# Refining a minibinder against an ABC transporter substrate-binding protein

The target is an ABC transporter substrate-binding protein from *Paenibacillus*; the sequence used may be one domain of it.

Target sequence: MEFPEKSESAVARYKEKIADAKEKLSQATKGETVAVIRLNVGDNSMALFGIKNRYTGNIYRDMGLTPHPFARDMTDYHAIISKEKLPELDADHIIIFPSNGSWSAEENKEAEQLLDSPLWKSLPAVQKGQVYKAERTHWQSGAIPANMKKIDDLLQWFVK

Starting binder sequence: QPYRPNFGREEIPPDEMDVFKEFLRDTLGITDPTAFLNSLDDDTFFKYFYLYNFGLGIEDLNAL

Predicted structure:
């Protein structure tokens, strides 16, 4: 008895939150493109997330955001962006999260140096100050509570 | 079975598995989540995955 009621309530709250957010985010962004990137610890690379990805693609499918063409056209759920391709990532907005721990974690410090590079700083989203640091714990999850926190992040960043 | 999805555990992205394991450790108090999950049959595995997916606690497992 309690078990089905709790899960049905969670789904209902999530659907309500999506419906509200979709309208607000669509109006706030007005077709501007959004890319989601993971900063990978260890090899100091960046992965771009596509629209088919379970835990980041829903921002496009359900929440009213417009994917960058690289994400829109991607057949995989994510792909490493080469240094040669990175300058072509001309999204209006970039959401970025680290592959390990939180932004305060020591193991992310070396990879964060990529964000100081001239190549990164040349990107339109970076020059416009439209880069949003997200936390891995809910951005790398397809769970309902995580998706609700993603919506809170998007509303905070885009709807002022 | 309401907790069983239409996919197997191998279809869960490895990166999300890390977050699921963190839930097992931090929320459910399971100290070695990898060894714990490897010890489970699929039915029990998906009961725990259901707790994670809906943000439920160990007390809800007893109702499954």
């Amino acid at each position: 008895m309690e078990f089905p009621e709790k899960s049905e309530s969670a789904v209902a709250r999530y659907k309500e939150k999506i419906a509200d957010a979709k309208e607000k985010l669509s109006q706030a962004t007005k077709g501007e493109t959004v890319a989601v990137i993971r900063l990978n610890v260890g090899d100091n690379s960046m992965a771009l997330f596509g629209i088919k990805n379970r835990y980041t693609g829903n921002i496009y499918r359900d929440m009213g955001l417009t994917p960058h063409p690289f994400a829109r056209d991607m057949t995989d759920y994510h792909a490493i962006i080469s240094k040669e391709k990175l300058p072509e990532l001309d999204a209006d907005h970039i959401i970025i999260f680290p592959s390990n721990g939180s932004w305060s974690a020591e193991e992310n410090k070396e990879a964060e140096q990529l964000l100081d590079s001239p190549l990164w700083k040349s990107l339109p989203a970076v020059q416009k100050g439209q880069v949003y640091k997200a936390e891995r714990t809910h951005w790398q999850s397809g769970a309902i509570p995580a998706n609700m926190k993603k919506i809170d992040d998007l509303l905070q960043w885009f709807v002022k | 079975q309401p907790y069983r999805p239409n996919f197997g555990r191998e279809e869960i992205p490895p990166d999300e598995m890390d977050v699921f394991k963190e839930f097992l450790r931090d929320t459910l108090g399971i100290t070695d989540p990898t060894a714990f999950l490897n010890s489970l049959d699929d039915d029990t595995f998906f009961k725990y995955f259901y707790l994670y997916n809906f943000g439920l606690g160990i007390e809800d497992l007893n109702a499954l």

All structures and rankings here were computed, not measured, so any statement about binding is a prediction.

## 1. p.Glu22Asp/p.Tyr52Trp

Made together on the starting design, the first working design, these edits ranked lower, and neither was kept. In the starting design, the binder's Glu22, on helix 1, formed a salt bridge with the target's Arg136. Its Tyr52, on helix 3, hydrogen-bonded to the target's Ser141 and lay against Ala143. The model found no reliable placement for the edited binder, so its new contacts can't be read. One possible reason is size: aspartate reaches less far than glutamate, and tryptophan is bulkier than tyrosine. The two effects can't be separated here.

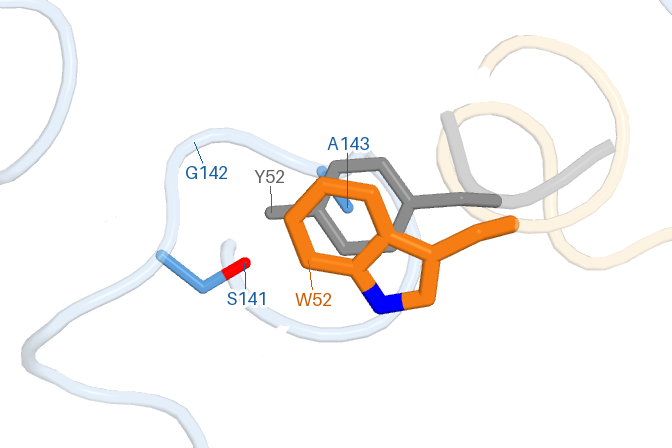
Close-up of p.Tyr52Trp, with the old side chain in gray, the new one in orange and the target's Ser141, Gly142 and Ala143 in blue. The close-ups each come from a single predicted structure, whose polar contacts are dashed; a bond that most other predictions lack is treated as absent in the text.

## 2. p.Pro13Asp/p.Asn53Glu

This pair ranked higher than the working design, and both edits were carried forward. Binder residue 13 sits in the loop just before helix 1. As proline it only grazed the target's Tyr55; as aspartate it hydrogen-bonded to Tyr55 and also rested against Tyr77. On helix 3, Asn53 had a backbone-to-backbone hydrogen bond with the target's Ile144. Glu53 kept that bond and added a salt bridge with Arg54. The likely gain is polar and charged contact where there had been little, though the pair doesn't show which edit mattered more.

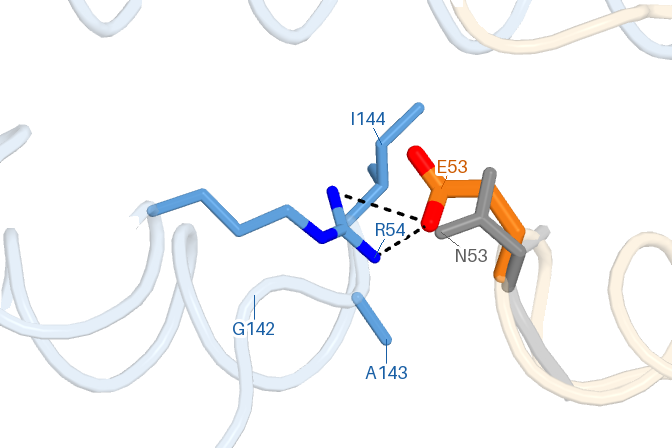
Close-up of p.Asn53Glu, showing the target's Arg54, Gly142, Ala143 and Ile144.

## 3. p.Val19Glu/p.Leu64Ile

The edited binder ranked much lower, so the working design stayed as it was. Val19, on helix 1, had been lying against the target's Gln140, while Leu64, at the very end of the chain, made only slight contact with Met1. No dependable pose came back for the variant, which leaves its contacts unknown. The valine edit is the more drastic of the two, since it puts a negative charge where a small greasy side chain had been. That may be the cause, but the leucine edit was never tried without it.

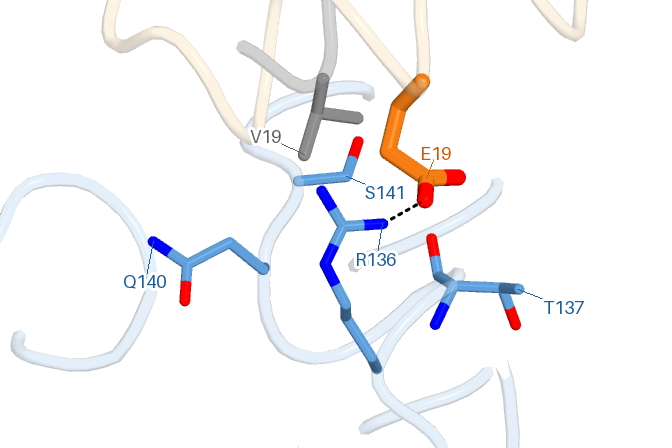
Close-up of p.Val19Glu, showing the target's Arg136, Thr137, Gln140 and Ser141.

## 4. p.Asp13Arg/p.Glu16Gln

The modelled interaction became much weaker, and both edits were dropped. Asp13 had been touching the target's Tyr55 and Tyr77, with a hydrogen bond to the first. Glu16, on helix 1, formed a salt bridge with the target's Arg54, hydrogen-bonded to the backbone of Gly142, and packed against Arg54, Tyr55 and Ser141. The model could not place the new binder with confidence. Charge offers a plausible reason: the edits reversed it at position 13 and removed it at position 16, where glutamine can't form a salt bridge with Arg54.

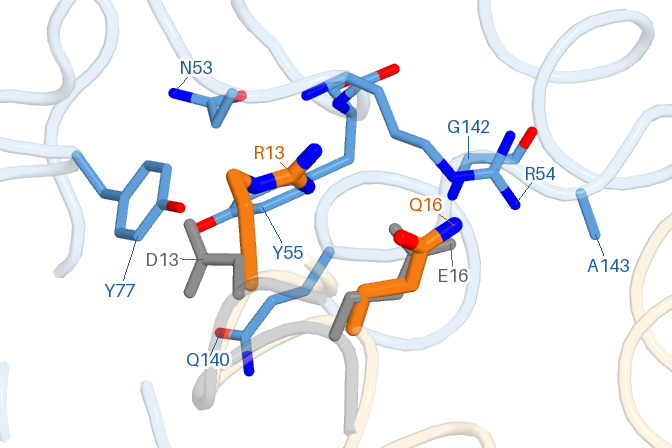
Close-up of p.Glu16Gln and p.Asp13Arg, with the variant laid onto the earlier design's pose, showing the target's Asn53, Arg54, Tyr55, Tyr77, Gln140, Gly142 and Ala143.

## 5. p.Pro5Phe/p.Asp15Gln

This design was expected to be a stronger binder than the working design, and both edits were kept. Residue 5, in the binder's leading loop, had no steady contact with the target before or after. On helix 1, Asp15 had a salt bridge with the target's Arg38, hydrogen bonds to Tyr55 and His78, and a bond from its own backbone to Gln140. Gln15 kept only a hydrogen bond to Arg38 and packing against Arg38 and Gln140. Meanwhile, the binder's Asp13 picked up a salt bridge with Arg38, which may have made up for part of the loss. The contacts don't otherwise explain the gain.

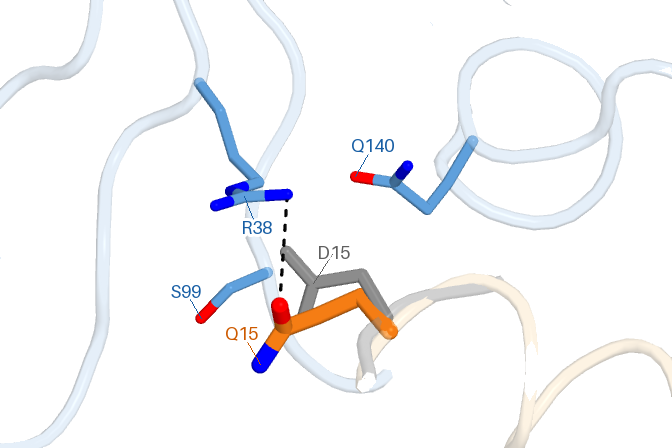
Close-up of p.Asp15Gln, with the old binder laid onto the new pose, showing the target's Arg38, Ser99 and Gln140.

## 6. p.Asp13Val/p.Gln15Trp

With these two edits the binder ranked much lower, and the working design was left unchanged. Asp13 had been paired with the target's Arg38 through a salt bridge, and it also contacted Tyr55 and Tyr77. Gln15 hydrogen-bonded to Arg38 and lay against Arg38 and Gln140. The prediction gave no trustworthy pose to compare. Valine and tryptophan carry no charge, so neither could form a salt bridge with Arg38, and that is a reasonable suspect. The bulk of tryptophan may also have counted against it.

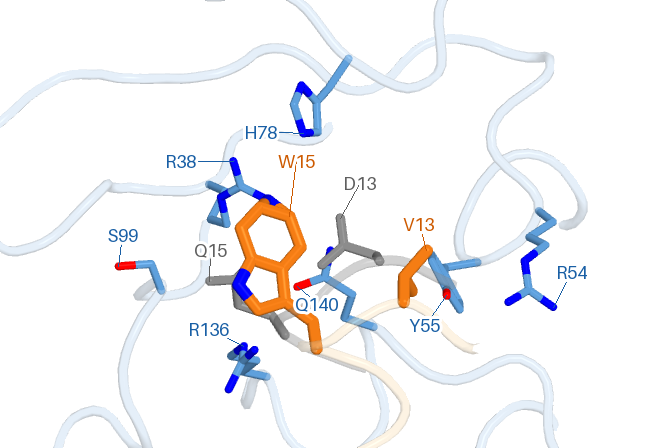
Close-up of p.Gln15Trp and p.Asp13Val, showing the target's Arg38, Arg54, Tyr55, His78, Ser99, Arg136 and Gln140.

## 7. p.Tyr52His/p.Phe54Ile

This was predicted to be a much weaker binder, so neither edit was kept. Both positions are on helix 3. Tyr52 hydrogen-bonded to the target's Ser141 and packed against Ala143, while Phe54 rested on Ser7, Val11 and Ile144. The new arrangement could not be modelled reliably. Histidine is smaller and more polar than tyrosine, and isoleucine lacks the aromatic ring of phenylalanine, so poorer filling of the surface is a fair guess. How much each edit contributed remains open.

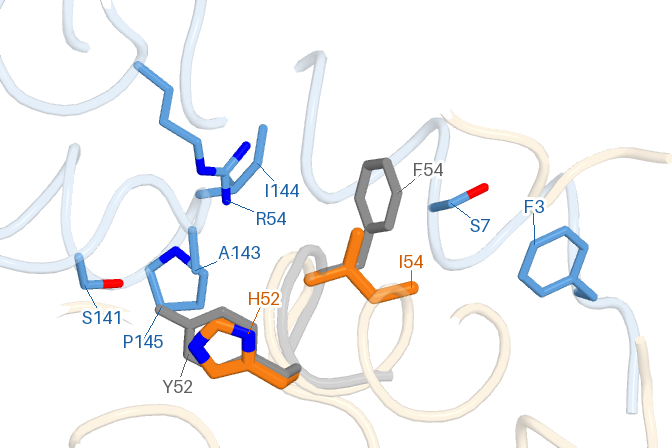
Close-up of p.Tyr52His and p.Phe54Ile, with the variant laid onto the earlier design's pose, showing the target's Phe3, Ser7, Arg54, Ser141, Ala143, Ile144 and Pro145.

## 8. p.Tyr52Leu/p.Glu53Trp

Ranked against the working design, this one fell far behind, and it was set aside. The edits touched neighboring residues on helix 3: Tyr52, with its hydrogen bond to the target's Ser141 and its packing on Ala143, and Glu53, with its salt bridge to Arg54 and backbone bond to Ile144. No confident model of the variant emerged. Leucine has no group to hydrogen-bond with Ser141, and tryptophan has no charge to pair with Arg54. Either loss could have contributed.

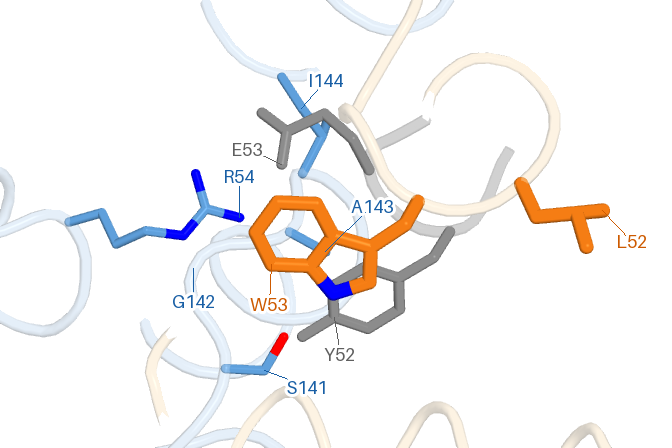
Close-up of p.Tyr52Leu and p.Glu53Trp, with the variant laid onto the earlier design's pose, showing the target's Arg54, Ser141, Gly142, Ala143 and Ile144.

## 9. p.Glu16Asp/p.Tyr52Asn

The modelled interaction got much weaker here too, and the working design carried on without these edits. Glu16 had a salt bridge with the target's Arg54, hydrogen bonds to Tyr55 and the backbone of Gly142, and packing against Tyr55 and Ser141. Tyr52 bonded to Ser141 and touched Ala143. The variant's pose was too uncertain to interpret. Aspartate keeps the negative charge but is shorter, and asparagine is polar but has no ring, so loss of size at one or both positions may be to blame.

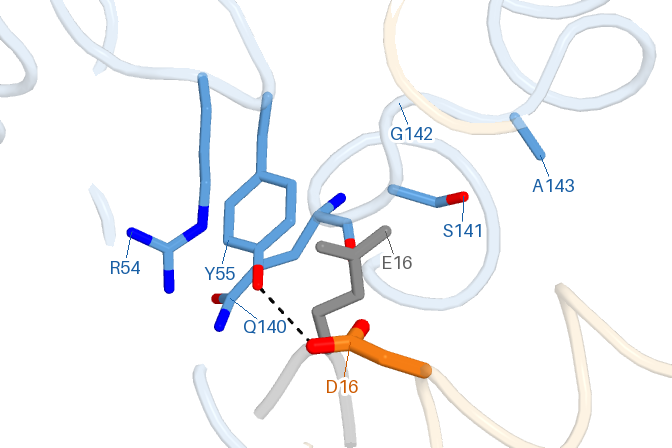
Close-up of p.Glu16Asp, showing the target's Arg54, Tyr55, Gln140, Ser141, Gly142 and Ala143.

## 10. p.Glu16Ala/p.Asp60Pro

This pair was expected to bind much more weakly, and the working design stayed in place. Glu16 had the same contacts as before, centered on the target's Arg54, Tyr55, Ser141 and Gly142. Asp60, on helix 4, formed a salt bridge with the target's Lys6. The model gave no firm placement for the variant. Both edits removed a negative charge that had faced a positive target residue. Proline can also disturb a helix, so the drop can't be assigned to position 16 alone.

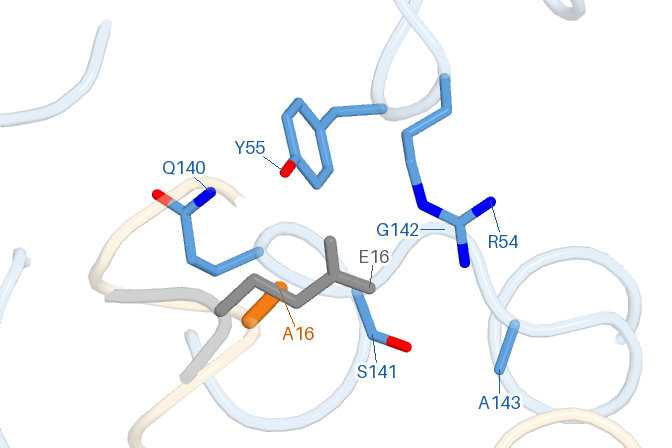
Close-up of p.Glu16Ala, with the variant laid onto the earlier design's pose, showing the target's Arg54, Tyr55, Gln140, Ser141, Gly142 and Ala143.

## 11. p.Gln15Asp/p.Thr44Glu

The design ranked higher, and both edits joined the working design, returning residue 15 to its starting identity. Asp15 regained a salt bridge with the target's Arg38, a hydrogen bond to His78 and a backbone bond to Gln140, and it also lay against Tyr55, Tyr77 and Gln140. Residue 44, on helix 3, had no steady contact in either form. The binder's pose shifted, bringing Pro2 and Tyr3 onto the target's Glu2, Phe3 and Val11, while Asp13 gave up its salt bridge with Arg38. The restored charge at position 15 probably helped, but the shift and the second edit blur the picture.

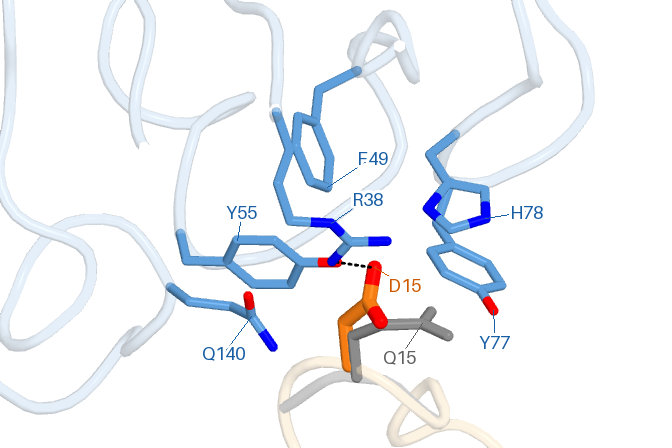
Close-up of p.Gln15Asp, with the old binder laid onto the new pose, showing the target's Arg38, Phe49, Tyr55, Tyr77, His78 and Gln140.

## 12. p.Pro14Arg/p.Glu53Asp

These edits ranked much lower and were not kept. Pro14, at the start of helix 1, had rested against the target's Tyr77; Arg14 had no steady contact. Asp53 held on to both the salt bridge with Arg54 and the backbone bond to Ile144, but lost the packing against Ile144, perhaps because it is shorter. Contacts from the binder's Tyr3 and Arg4 to the target's Phe3, Val11 and Glu2 also disappeared, while Asp13 regained its salt bridge with Arg38. These mixed changes don't fully account for so large a drop.

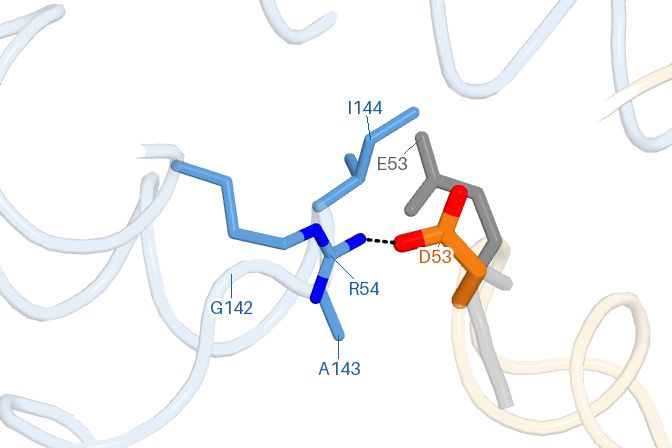
Close-up of p.Glu53Asp, showing the target's Arg54, Gly142, Ala143 and Ile144.

## 13. p.Asp15Ser/p.Phe54Leu

The result was a much weaker predicted binder, and the working design was unchanged. Ser15 lost the salt bridge with the target's Arg38 and the bond to His78, keeping only packing on Gln140 and a new hydrogen bond to the backbone of Ser99. Phe54 had lain against Ser7, Ala10, Val11 and Ile144; Leu54 reached only Ser7. The pose moved as well, and the Tyr3 and Arg4 contacts were lost. A missing charge and a smaller greasy side chain both fit the outcome, without showing which weighed more.

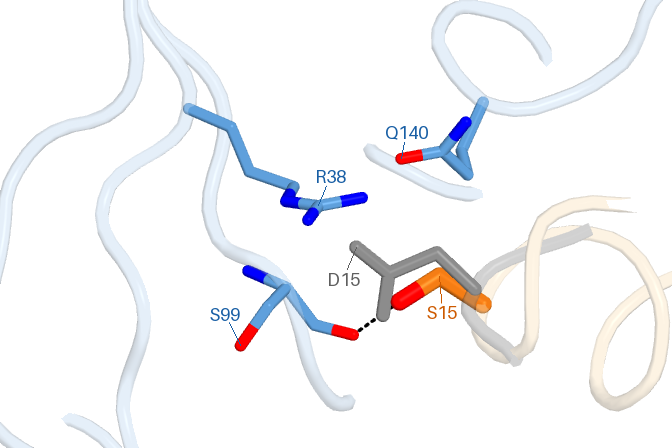
Close-up of p.Asp15Ser, with the old binder laid onto the new pose, showing the target's Arg38, Ser99 and Gln140.

## 14. p.Phe54His/p.Asp60Ser

This design ranked lower than the working design, so its edits were left out. His54 made only light contact with the target's Ser7, Val11, Ile144 and Pro145, where Phe54 had packed firmly. Asp60 was by now only brushing Lys6, and Ser60 did not touch the target steadily. Contacts from the binder's Pro2 and Tyr3 went missing too. Histidine is more polar than phenylalanine and so probably suits this largely greasy patch less well, though the serine edit may have added to the loss.

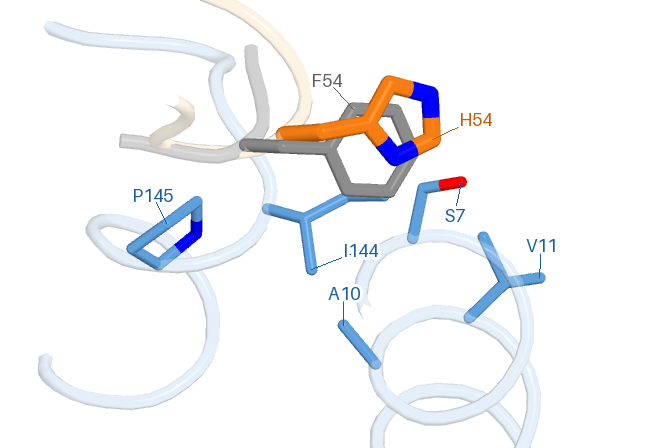
Close-up of p.Phe54His, showing the target's Ser7, Ala10, Val11, Ile144 and Pro145.

## 15. p.Asp13Met/p.Glu16Asp

Both edits were rejected after the binder ranked much lower. Met13 still packed against the target's Tyr55 and Tyr77, and its backbone bonded to Tyr55, but the charge was gone. Asp16 kept the salt bridge with Arg54 and the contact with Tyr55, yet lost the hydrogen bond to the backbone of Gly142, which may reflect its shorter side chain. The pose shifted, trading the Pro2 and Tyr3 contacts for new ones from Leu56, Asp60 and Ala63 to the target's Lys6 and Phe3. The contacts leave the size of the drop only partly explained.

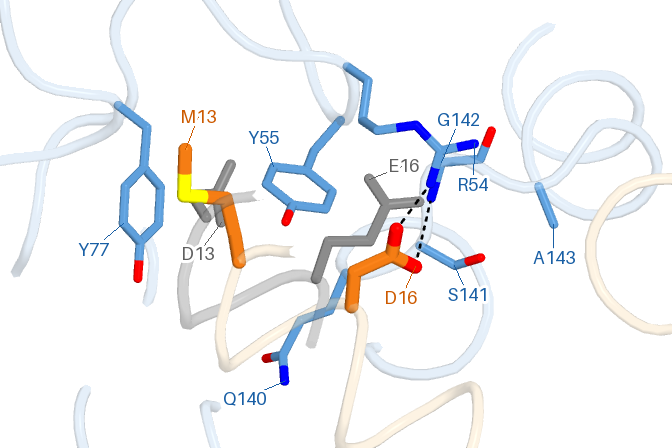
Close-up of p.Glu16Asp and p.Asp13Met, showing the target's Arg54, Tyr55, Tyr77, Gln140, Ser141, Gly142 and Ala143.

## 16. p.Asp15Glu/p.Glu22Asp

The modelled interaction became much weaker, and the working design stood. Glu15 carries the same charge as Asp15 but only packed against the target's Arg38 and Gln140, without the salt bridge or the bond to His78. Asp22 just skimmed Arg136, where Glu22 had formed a salt bridge. Asp13 took up a salt bridge with Arg38, and the Pro2 and Tyr3 contacts were lost. Side-chain length seems to matter at both positions, in opposite directions, although the two edits were made together.

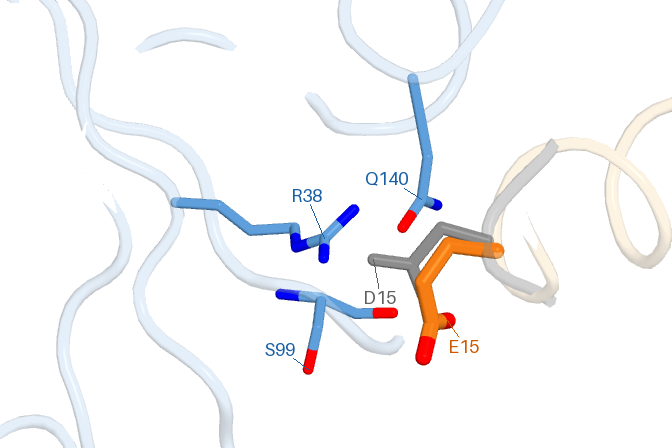
Close-up of p.Asp15Glu, with the old binder laid onto the new pose, showing the target's Arg38, Ser99 and Gln140.

## The final design

The overall best was the design from section 11, which ranked far higher than the start. It differs from the start by p.Pro5Phe/p.Pro13Asp/p.Thr44Glu/p.Asn53Glu.

Final binder sequence: QPYRFNFGREEIDPDEMDVFKEFLRDTLGITDPTAFLNSLDDDEFFKYFYLYEFGLGIEDLNAL

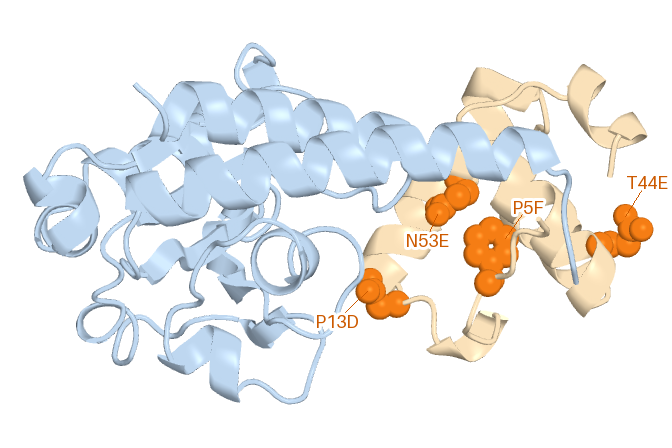
The whole final complex, with the target in pale blue, the binder in pale orange and the side chains that differ from the start shown as orange spheres.

## What this target wants from a binder

The predictions favor acidic side chains facing the target's arginines. Binder positions 15, 16, 22 and 53 pair with Arg38, Arg54, Arg136 and Arg54 respectively, and length appears to matter as well as charge. Aspartate is favored at 15, and glutamate at 16, 22 and 53. The evidence at 15 is less tidy, because glutamine there came with a higher rank when Pro5 was also changed, before the return to aspartate ranked higher still. At position 13, aspartate is favored beside Tyr55 and Tyr77; arginine, valine and methionine all came with large drops.

Helix 3 also needs its aromatic residues. Tyr52 meets Ser141, Gly142 and Ala143, and none of tryptophan, histidine, leucine or asparagine replaced it well. Phe54 covers Ser7, Ala10, Val11 and Ile144, and isoleucine, leucine and histidine all ranked lower. On helix 1, a small greasy residue at 19 and proline at 14 look worth keeping, though each was tested only once.

The things to avoid are losing or reversing the acidic charges, shortening the glutamates, and putting a charge at position 19. Every design changed two residues at once, so these are preferences supported by patterns, not by isolated tests. The benefits of Phe5 and Glu44 remain the least explained: Glu44 showed no steady contact, and Phe5 touched the target's Phe3 only in the final pose.